Mutating a minibinder against the chaperone NarJ

The target is NarJ, the respiratory nitrate reductase chaperone of Rhodovulum: MIVTLKALAAMLLPPCAGFKAATWDVADAMLAEDRLAPEVRRQLLPLLDEFHEMDLCNQQERFVALFGHSPALSLNLCMHMPSDEYTGLSDDPHGDKSDYLPHFLNTLAGRPEPEIRQVLAEAAPVFALLAIRLEAIGSSYAGVFRALLYLGATARDLGHRTVRAHSPYIADRPYKPARSGR

The starting design is a minibinder of 66 residues: NPPPGFYPEAAALRLYYEIVINRVRDKITEEEIEEFTEKFEELVSNPKTIEEAKEFIKKVKEYENQ

The two are predicted to dock like this:
């Protein structure tokens, strides 16, 4: 699943001209790798269409508005889990332990597929939290986190350990605390 | 903040290169793959040569039609 996971990681980076130009080649490669169910791929199509069709500057502005300074949608894993649980997720013998989700996923993609699925399953509460928050504001980015949840779902029979998702901004705020819009 | 060396344009090009090289792997030798990959990494690792890295991928992609 190296291509699929690296593609999902790249979708969570600030939009750039290179990815915009390559969008449908990336989508074709994900389809050929065949790690996502058809319904999960369909949920990615709105975002993929936007990467290809939307003006790059508008894409970059949207990205900053969603992920740039929002603690509730931070792409830093430590914002959504206890620090001791995060340490277990980011073990990489060859690199820095990355708190930054796009880098974390890109590094994870180099592992054997069963280990990838286990790590994604352990992080599933965070992905569920972000997916629901993004869905509540109508963002096509929710599809990325649903795909990550799908990839981890086949590993739950291999282990019971999951990290507990939390966010001080959700727990202390009047909108729904557990998921996007919570 | 992305880690050093992990920024959007380089990451996108590395992903696209991996896709392209996998599509042409059966049309080229392992020695050619090593040479292409070494050249690509040289170009993509330097911001001043990012456009040359894009052009290099296009040249490698042409092997799909052989």
């Amino acid at each position: 699943m190296i291509v699929t996971l690296k593609a999902l990681a790249a979708m969570l980076l600030p939009p750039c001209a290179g990815f915009k130009a390559a969008t449908w080649d990336v989508a074709d490669a994900m389809l050929a790798e065949d790690r996502l169910a058809p319904e999960v791929r369909r949920q990615l199509l709105p975002l993929l269409d936007e990467f290809h069709e939307m003006d790059l500057c508008n894409q970059q502005e949207r990205f900053v508005a969603l992920f740039g300074h929002s603690p509730a949608l931070s792409l830093n894993l430590c914002m959504h889990m206890p620090s001791d649980e995060y340490t277990g997720l980011s073990d990489d013998p060859h690199g820095d332990k990355s708190d930054y989700l796009p880098h974390f996923l890109n590094t994870l993609a180099g592992r054997p597929e069963p280990e990838i699925r286990q790590v994604l399953a352990e992080a599933a509460p965070v992905f569920a939290l972000l997916a629901i928050r993004l869905e509540a504001i109508g963002s096509s980015y929710a599809g990325v986190f649903r795909a990550l949840l799908y990839l981890g779902a086949t590993a739950r029979d291999l282990g019971h350990r999951t990290v507990r998702a939390h966010s001080p901004y959700i727990a202390d705020r009047p909108y729904k605390p557990a998921r996007s819009g919570r | 903040n992305p880690p050093p060396g992990f920024y959007p344009e380089a990451a996108a090009l590395r992903l696209y290169y991996e896709i392209v090289i996998n599509r042409v792997r059966d049309k080229i030798t392992e020695e050619e793959i090593e040479e292409f990959t070494e050249k690509f990494e040289e170009l993509v690792s330097n911001p001043k040569t990012i456009e040359e890295a894009k052009e290099f991928i296009k040249k490698v992609k042409e092997y799909e039609n052989q």

The site on the target includes helical residues K6 and A7, a loop carrying L13, P14 and C16, a helical stretch from A17 to A29, and a patch around H103. The binder meets it mainly with its first helix and the loop just before it. All structures and binding changes here come from computer prediction, and none is measured in a lab.

Each variant makes one mutation in the binder and is compared with the parent sequence, the best design up to that point.

1. Could Y to S at position 16 boost the binder's affinity? No, predicted binding stays about level. In the parent sequence, Y16 on the first helix rests against target A22 and D25 and hydrogen bonds to D25. Serine keeps no lasting contact, while binder E18 picks up one with target I2. The tyrosine seems dispensable, but with no gain from replacing it, it stays.

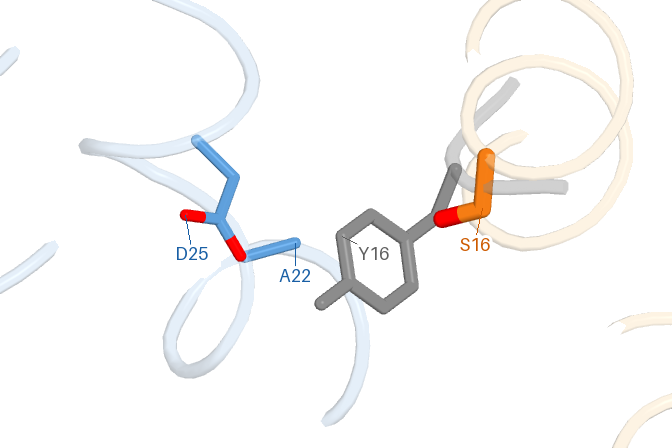
Y to S at position 16, with the old side chain in gray, the new one in orange, and target A22 and D25 in blue. Only one of the repeated predictions is pictured each time, with dashes for its possible hydrogen bonds; only those that persist from model to model count as bonds in the text.

2. Does A to G at position 12 strengthen or weaken the complex? It is predicted to weaken it greatly. Binder A12, in the first helix, sits against target F19, and with glycine the binder has no reliable placement. Glycine removes the methyl group that meets the aromatic ring and also tends to loosen a helix, so either effect could be responsible.

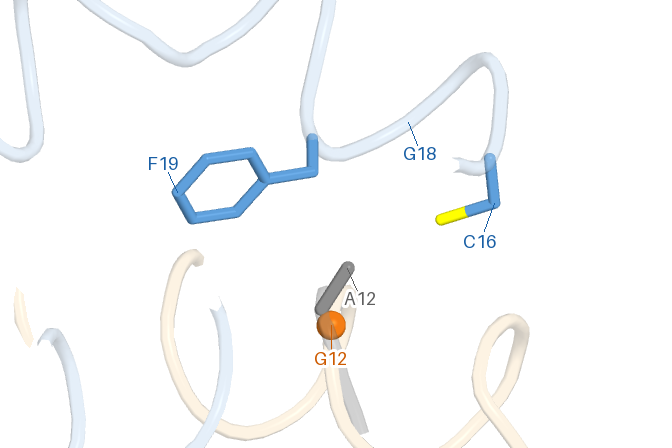
A to G at position 12, beside target C16, G18 and F19.

3. Where does the variant with F to R at position 6 land relative to the parent sequence? Far below it in predicted binding. Binder F6, early in the first helix, touches target L13, P102, H103 and N106. The arginine variant cannot be placed with confidence, perhaps because a flexible, charged side chain is a poor substitute for a nonpolar ring on this patch.

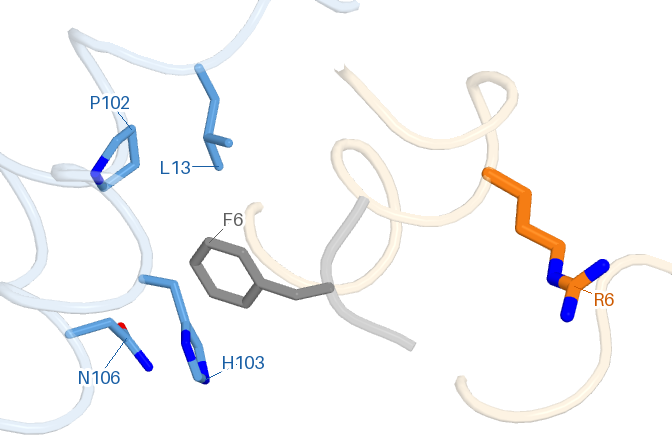
F to R at position 6, overlaid on the parent's pose near target L13, P102, H103 and N106.

4. Does L to M at position 15 make the binder stickier? No, it is expected to be much less sticky. Binder L15 reaches from the first helix to target K6, A7 and V26, whereas the methionine variant has no dependable bound structure. Both residues are hydrophobic, which suggests that the branched shape of leucine matters here.

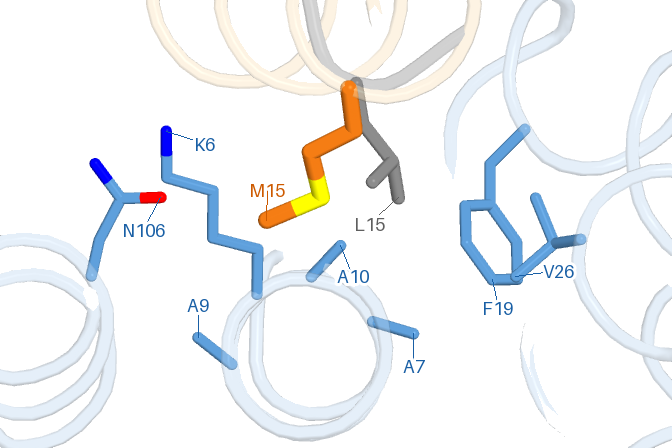
L to M at position 15, overlaid on the parent's pose among target residues including K6, A7, F19 and V26.

5. Is P to K at position 2 an upgrade or a downgrade? A large predicted upgrade, and this variant becomes the parent sequence. Proline, in the binder's opening loop, lies against target Y100, while lysine holds no steady contact. Elsewhere, binder E9 gains packing and a backbone hydrogen bond at target A17, and binder F6 loses target L13, P102 and H103. The benefit may come from a shift in how the binder sits, since the lysine's own contacts do not explain it.

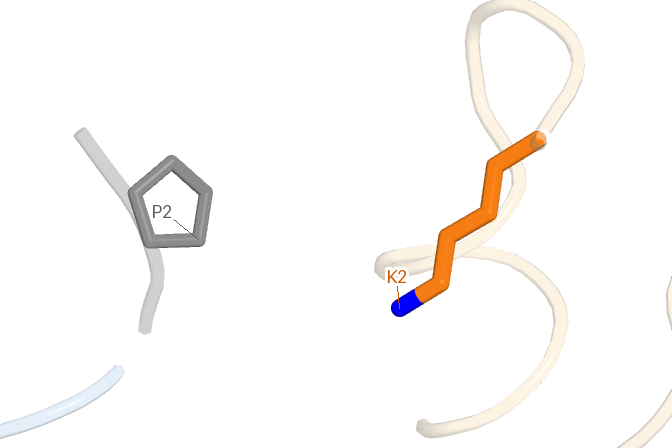
P to K at position 2, with the earlier binder superimposed on the new pose.

6. Is K to L at position 54 a favorable change for binding? Yes, the prediction is favorable, and the mutation is carried forward. Lysine, on the binder's third helix, only grazes target A17 and A21, whereas leucine settles against target G18 and A21. A nonpolar side chain plausibly suits these small, uncharged residues better. Binder P3 and F6 also regain some packing, while binder P8 loses target C16 and binder E9 loses its hold on target A17.

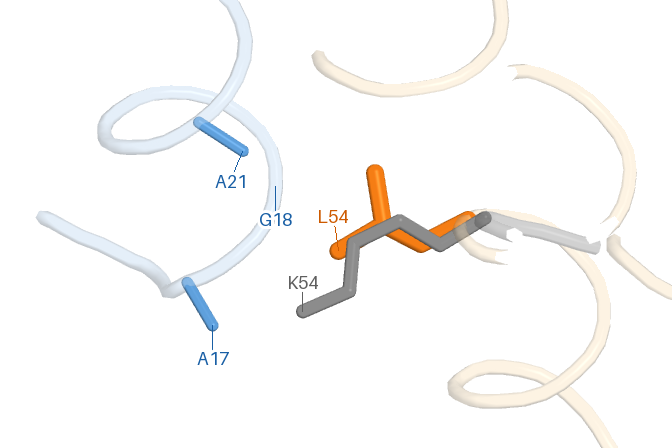
K to L at position 54, next to target A17, G18 and A21.

7. Could A to L at position 12 raise affinity for the target? No, predicted binding falls steeply. Alanine touches target F19, and leucine reaches both G18 and F19, but binder L15 loses target V26 and binder P3 loses target H103. The larger side chain may prop the helix away from the surface. Taken with the glycine variant, this points to a space about the size of a methyl group.

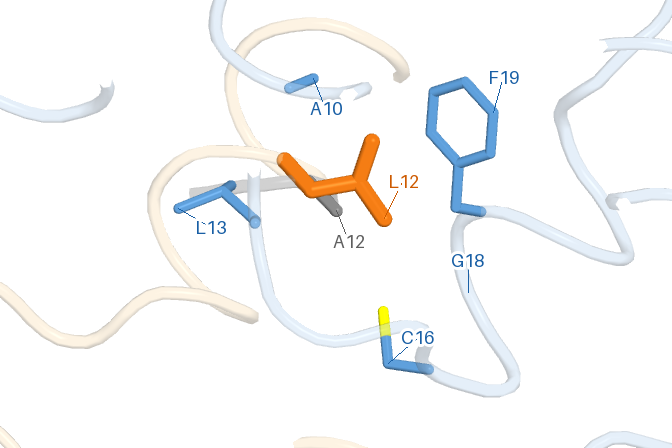
A to L at position 12, with target A10, L13, C16, G18 and F19.

8. Does E to R at position 9 make the complex stronger or weaker? Much weaker, by prediction. Binder E9, in the first helix, lies against target C16 in the parent sequence, and the arginine variant finds no convincing bound position. A target helix begins just after C16. The exposed backbone NH groups at the start of a helix generally favor negative charge, so reversing the charge is a likely cause.

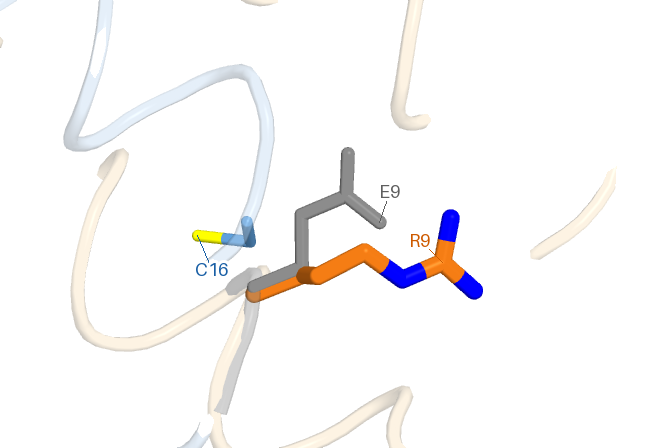
E to R at position 9, overlaid on the parent's pose beside target C16.

9. Where does E to S at position 18 place the binder against the parent sequence? About on par in computed binding, so the glutamate stays. Binder E18, on the first helix, forms a salt bridge with target K6. Serine has no lasting contact, and binder P3 also parts from target H103. The bridge appears to add little, as is common for charge pairs open to water.

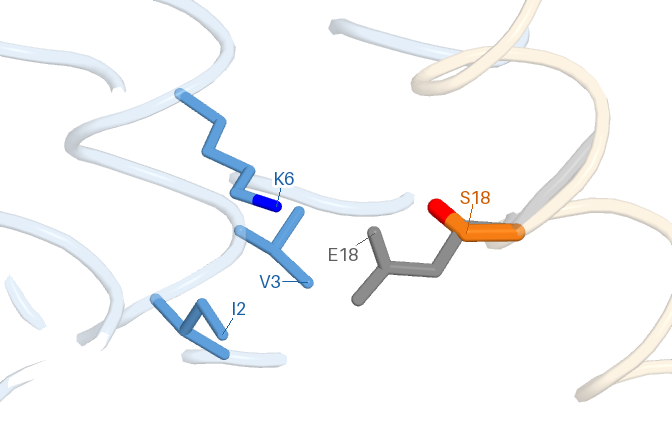
E to S at position 18, near target I2, V3 and K6.

10. Does P to A at position 8 make the binder stickier? Yes, it is modelled as stickier and becomes the parent sequence. Proline, in the first helix, touches target L13 and P14, while alanine touches only L13. Next door, binder E9 now packs against target A17 and hydrogen bonds to the backbone of A17 and G18, although binder P3 and F6 lose contacts. The smaller residue may let the glutamate settle onto the start of the target helix.

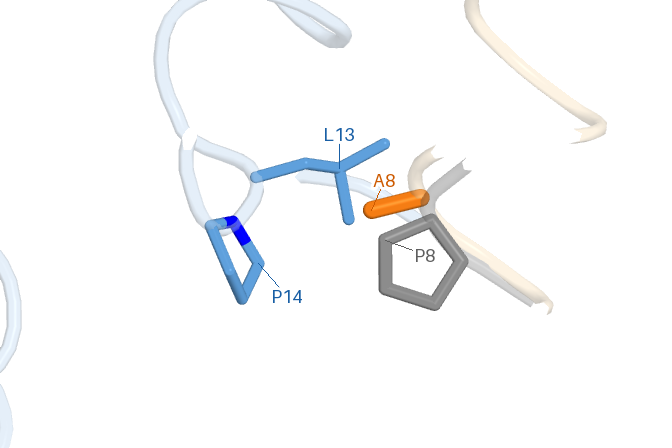
P to A at position 8, facing target L13 and P14.

11. Is the variant with E to Y at position 9 an upgrade or a downgrade? A downgrade in predicted binding. Tyrosine keeps the glutamate's packing against target C16 and A17 and adds G18, but both hydrogen bonds to the target backbone disappear. Extra surface contact apparently cannot make up for them.

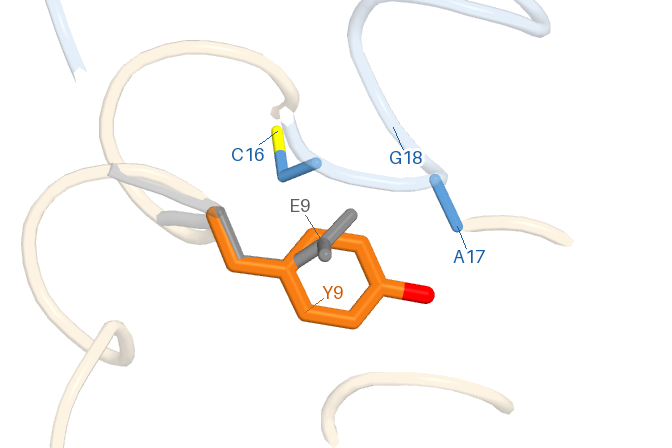
E to Y at position 9, alongside target C16, A17 and G18.

12. Would E to D at position 9 be favorable for binding? No, it is predicted to be unfavorable. Aspartate retains the contact with target C16 and the hydrogen bond to the backbone of target G18, but loses both packing and hydrogen bonding at target A17. It has the same charge on a chain one carbon shorter, so reach seems to matter as well as charge.

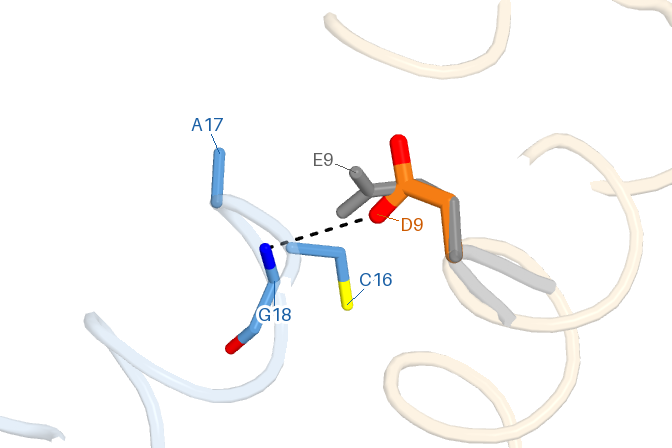
E to D at position 9, with target C16, A17 and G18.

13. Could R to L at position 23 boost binding? No, it is expected to stay about level, and the parent sequence is kept. Binder R23, late in the first helix, makes a salt bridge with target D25 and a hydrogen bond to its backbone. Leucine makes no stable contact in their place, so these polar links seem to contribute little overall.

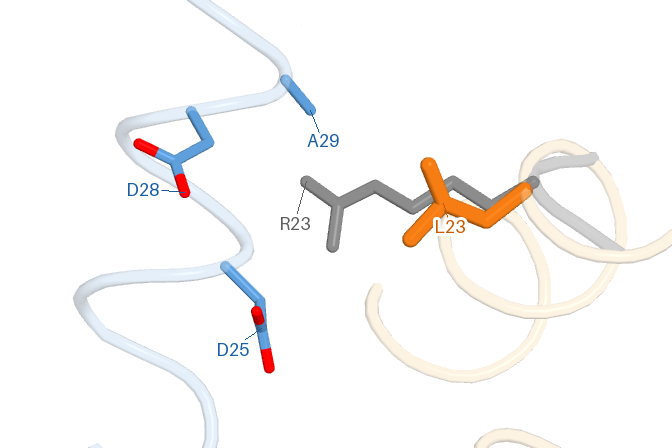
R to L at position 23, near target D25, D28 and A29.

14. Does Y to R at position 7 strengthen or weaken the complex? It does neither in the prediction, and tyrosine remains. Binder Y7, in the first helix, leans on target L13 and H103, while arginine has no persistent partner on the target. The ring's packing therefore looks optional in this parent sequence.

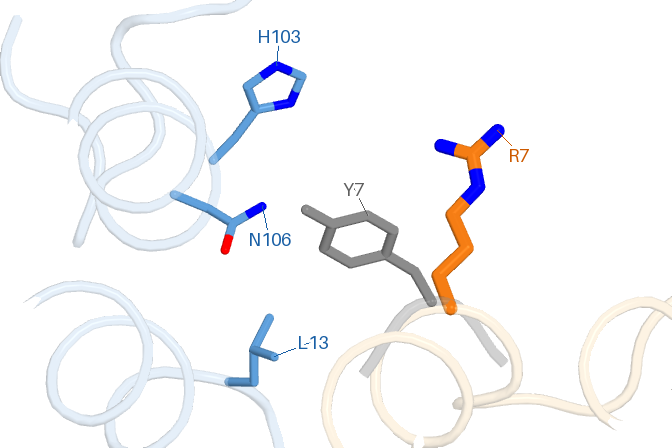
Y to R at position 7, beside target L13, H103 and N106.

15. Where does the variant with A to L at position 8 land relative to the parent sequence? Far below it in modelled binding. Alanine touches only target L13, and leucine adds target P14. Meanwhile binder E9 loses its packing against target A17 and its hydrogen bonds to the backbone of A17 and G18. This resembles the arrangement before proline is replaced in variant 10, and suggests that bulk here keeps the glutamate from its partners.

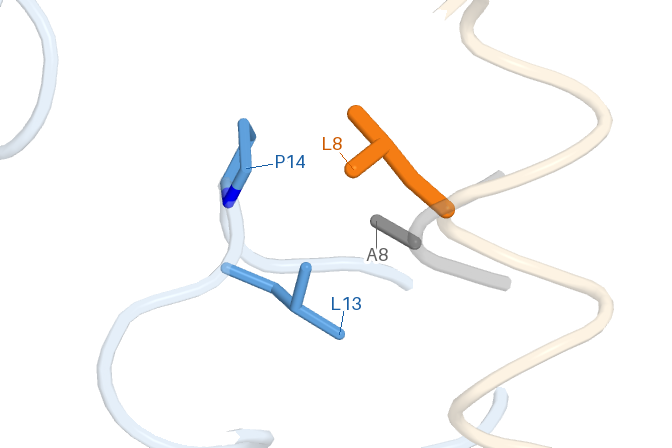
A to L at position 8, next to target L13 and P14.

16. Does E to A at position 18 make the binder stickier? No, it is predicted to be about equally sticky, and the mutation is not kept. Alanine gives up the salt bridge with target K6 and forms no steady contact, and binder I19 loses touch with target V3. As with serine, the charge pair appears expendable.

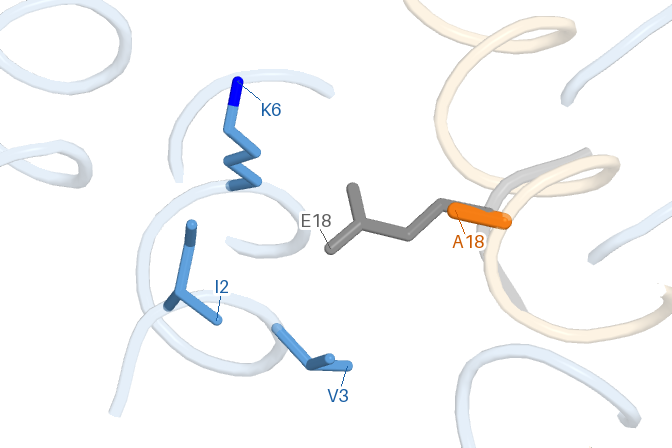
E to A at position 18, with target I2, V3 and K6.

The best design overall is variant 10, which combines P to K at position 2, K to L at position 54 and P to A at position 8. Its predicted binding is far better than that of the starting design, and its interface is modelled with confidence.

Its sequence is: NKPPGFYAEAAALRLYYEIVINRVRDKITEEEIEEFTEKFEELVSNPKTIEEALEFIKKVKEYENQ

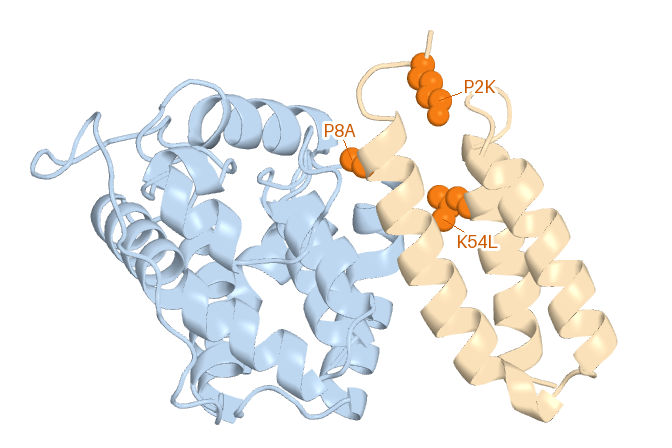
The whole final complex, with the target in pale blue, the binder in pale orange, and side chains that differ from the start as orange spheres.

Against this target, the predictions favor a first helix that fits closely, with side chains of the right size. Binder position 9 does best as glutamate, which reaches the backbone of target A17 and G18. Positions 8 and 12 favor alanine, against target L13 and F19 respectively, and position 15 favors leucine over methionine against target K6, A7 and V26. Beyond that helix, leucine is preferred to lysine at position 54, by target A21, and lysine to proline at position 2, probably for an indirect reason.

The predictions are largely indifferent to the single replacements tried at binder positions 7, 16, 18 and 23, even where a salt bridge is lost. They argue against leucine at 8 or 12, glycine at 12, and a shorter, aromatic or positive side chain at 9. Arginine at 6 is also strongly disfavored in the starting design, although binder F6 is not among the steady contacts of the final interface.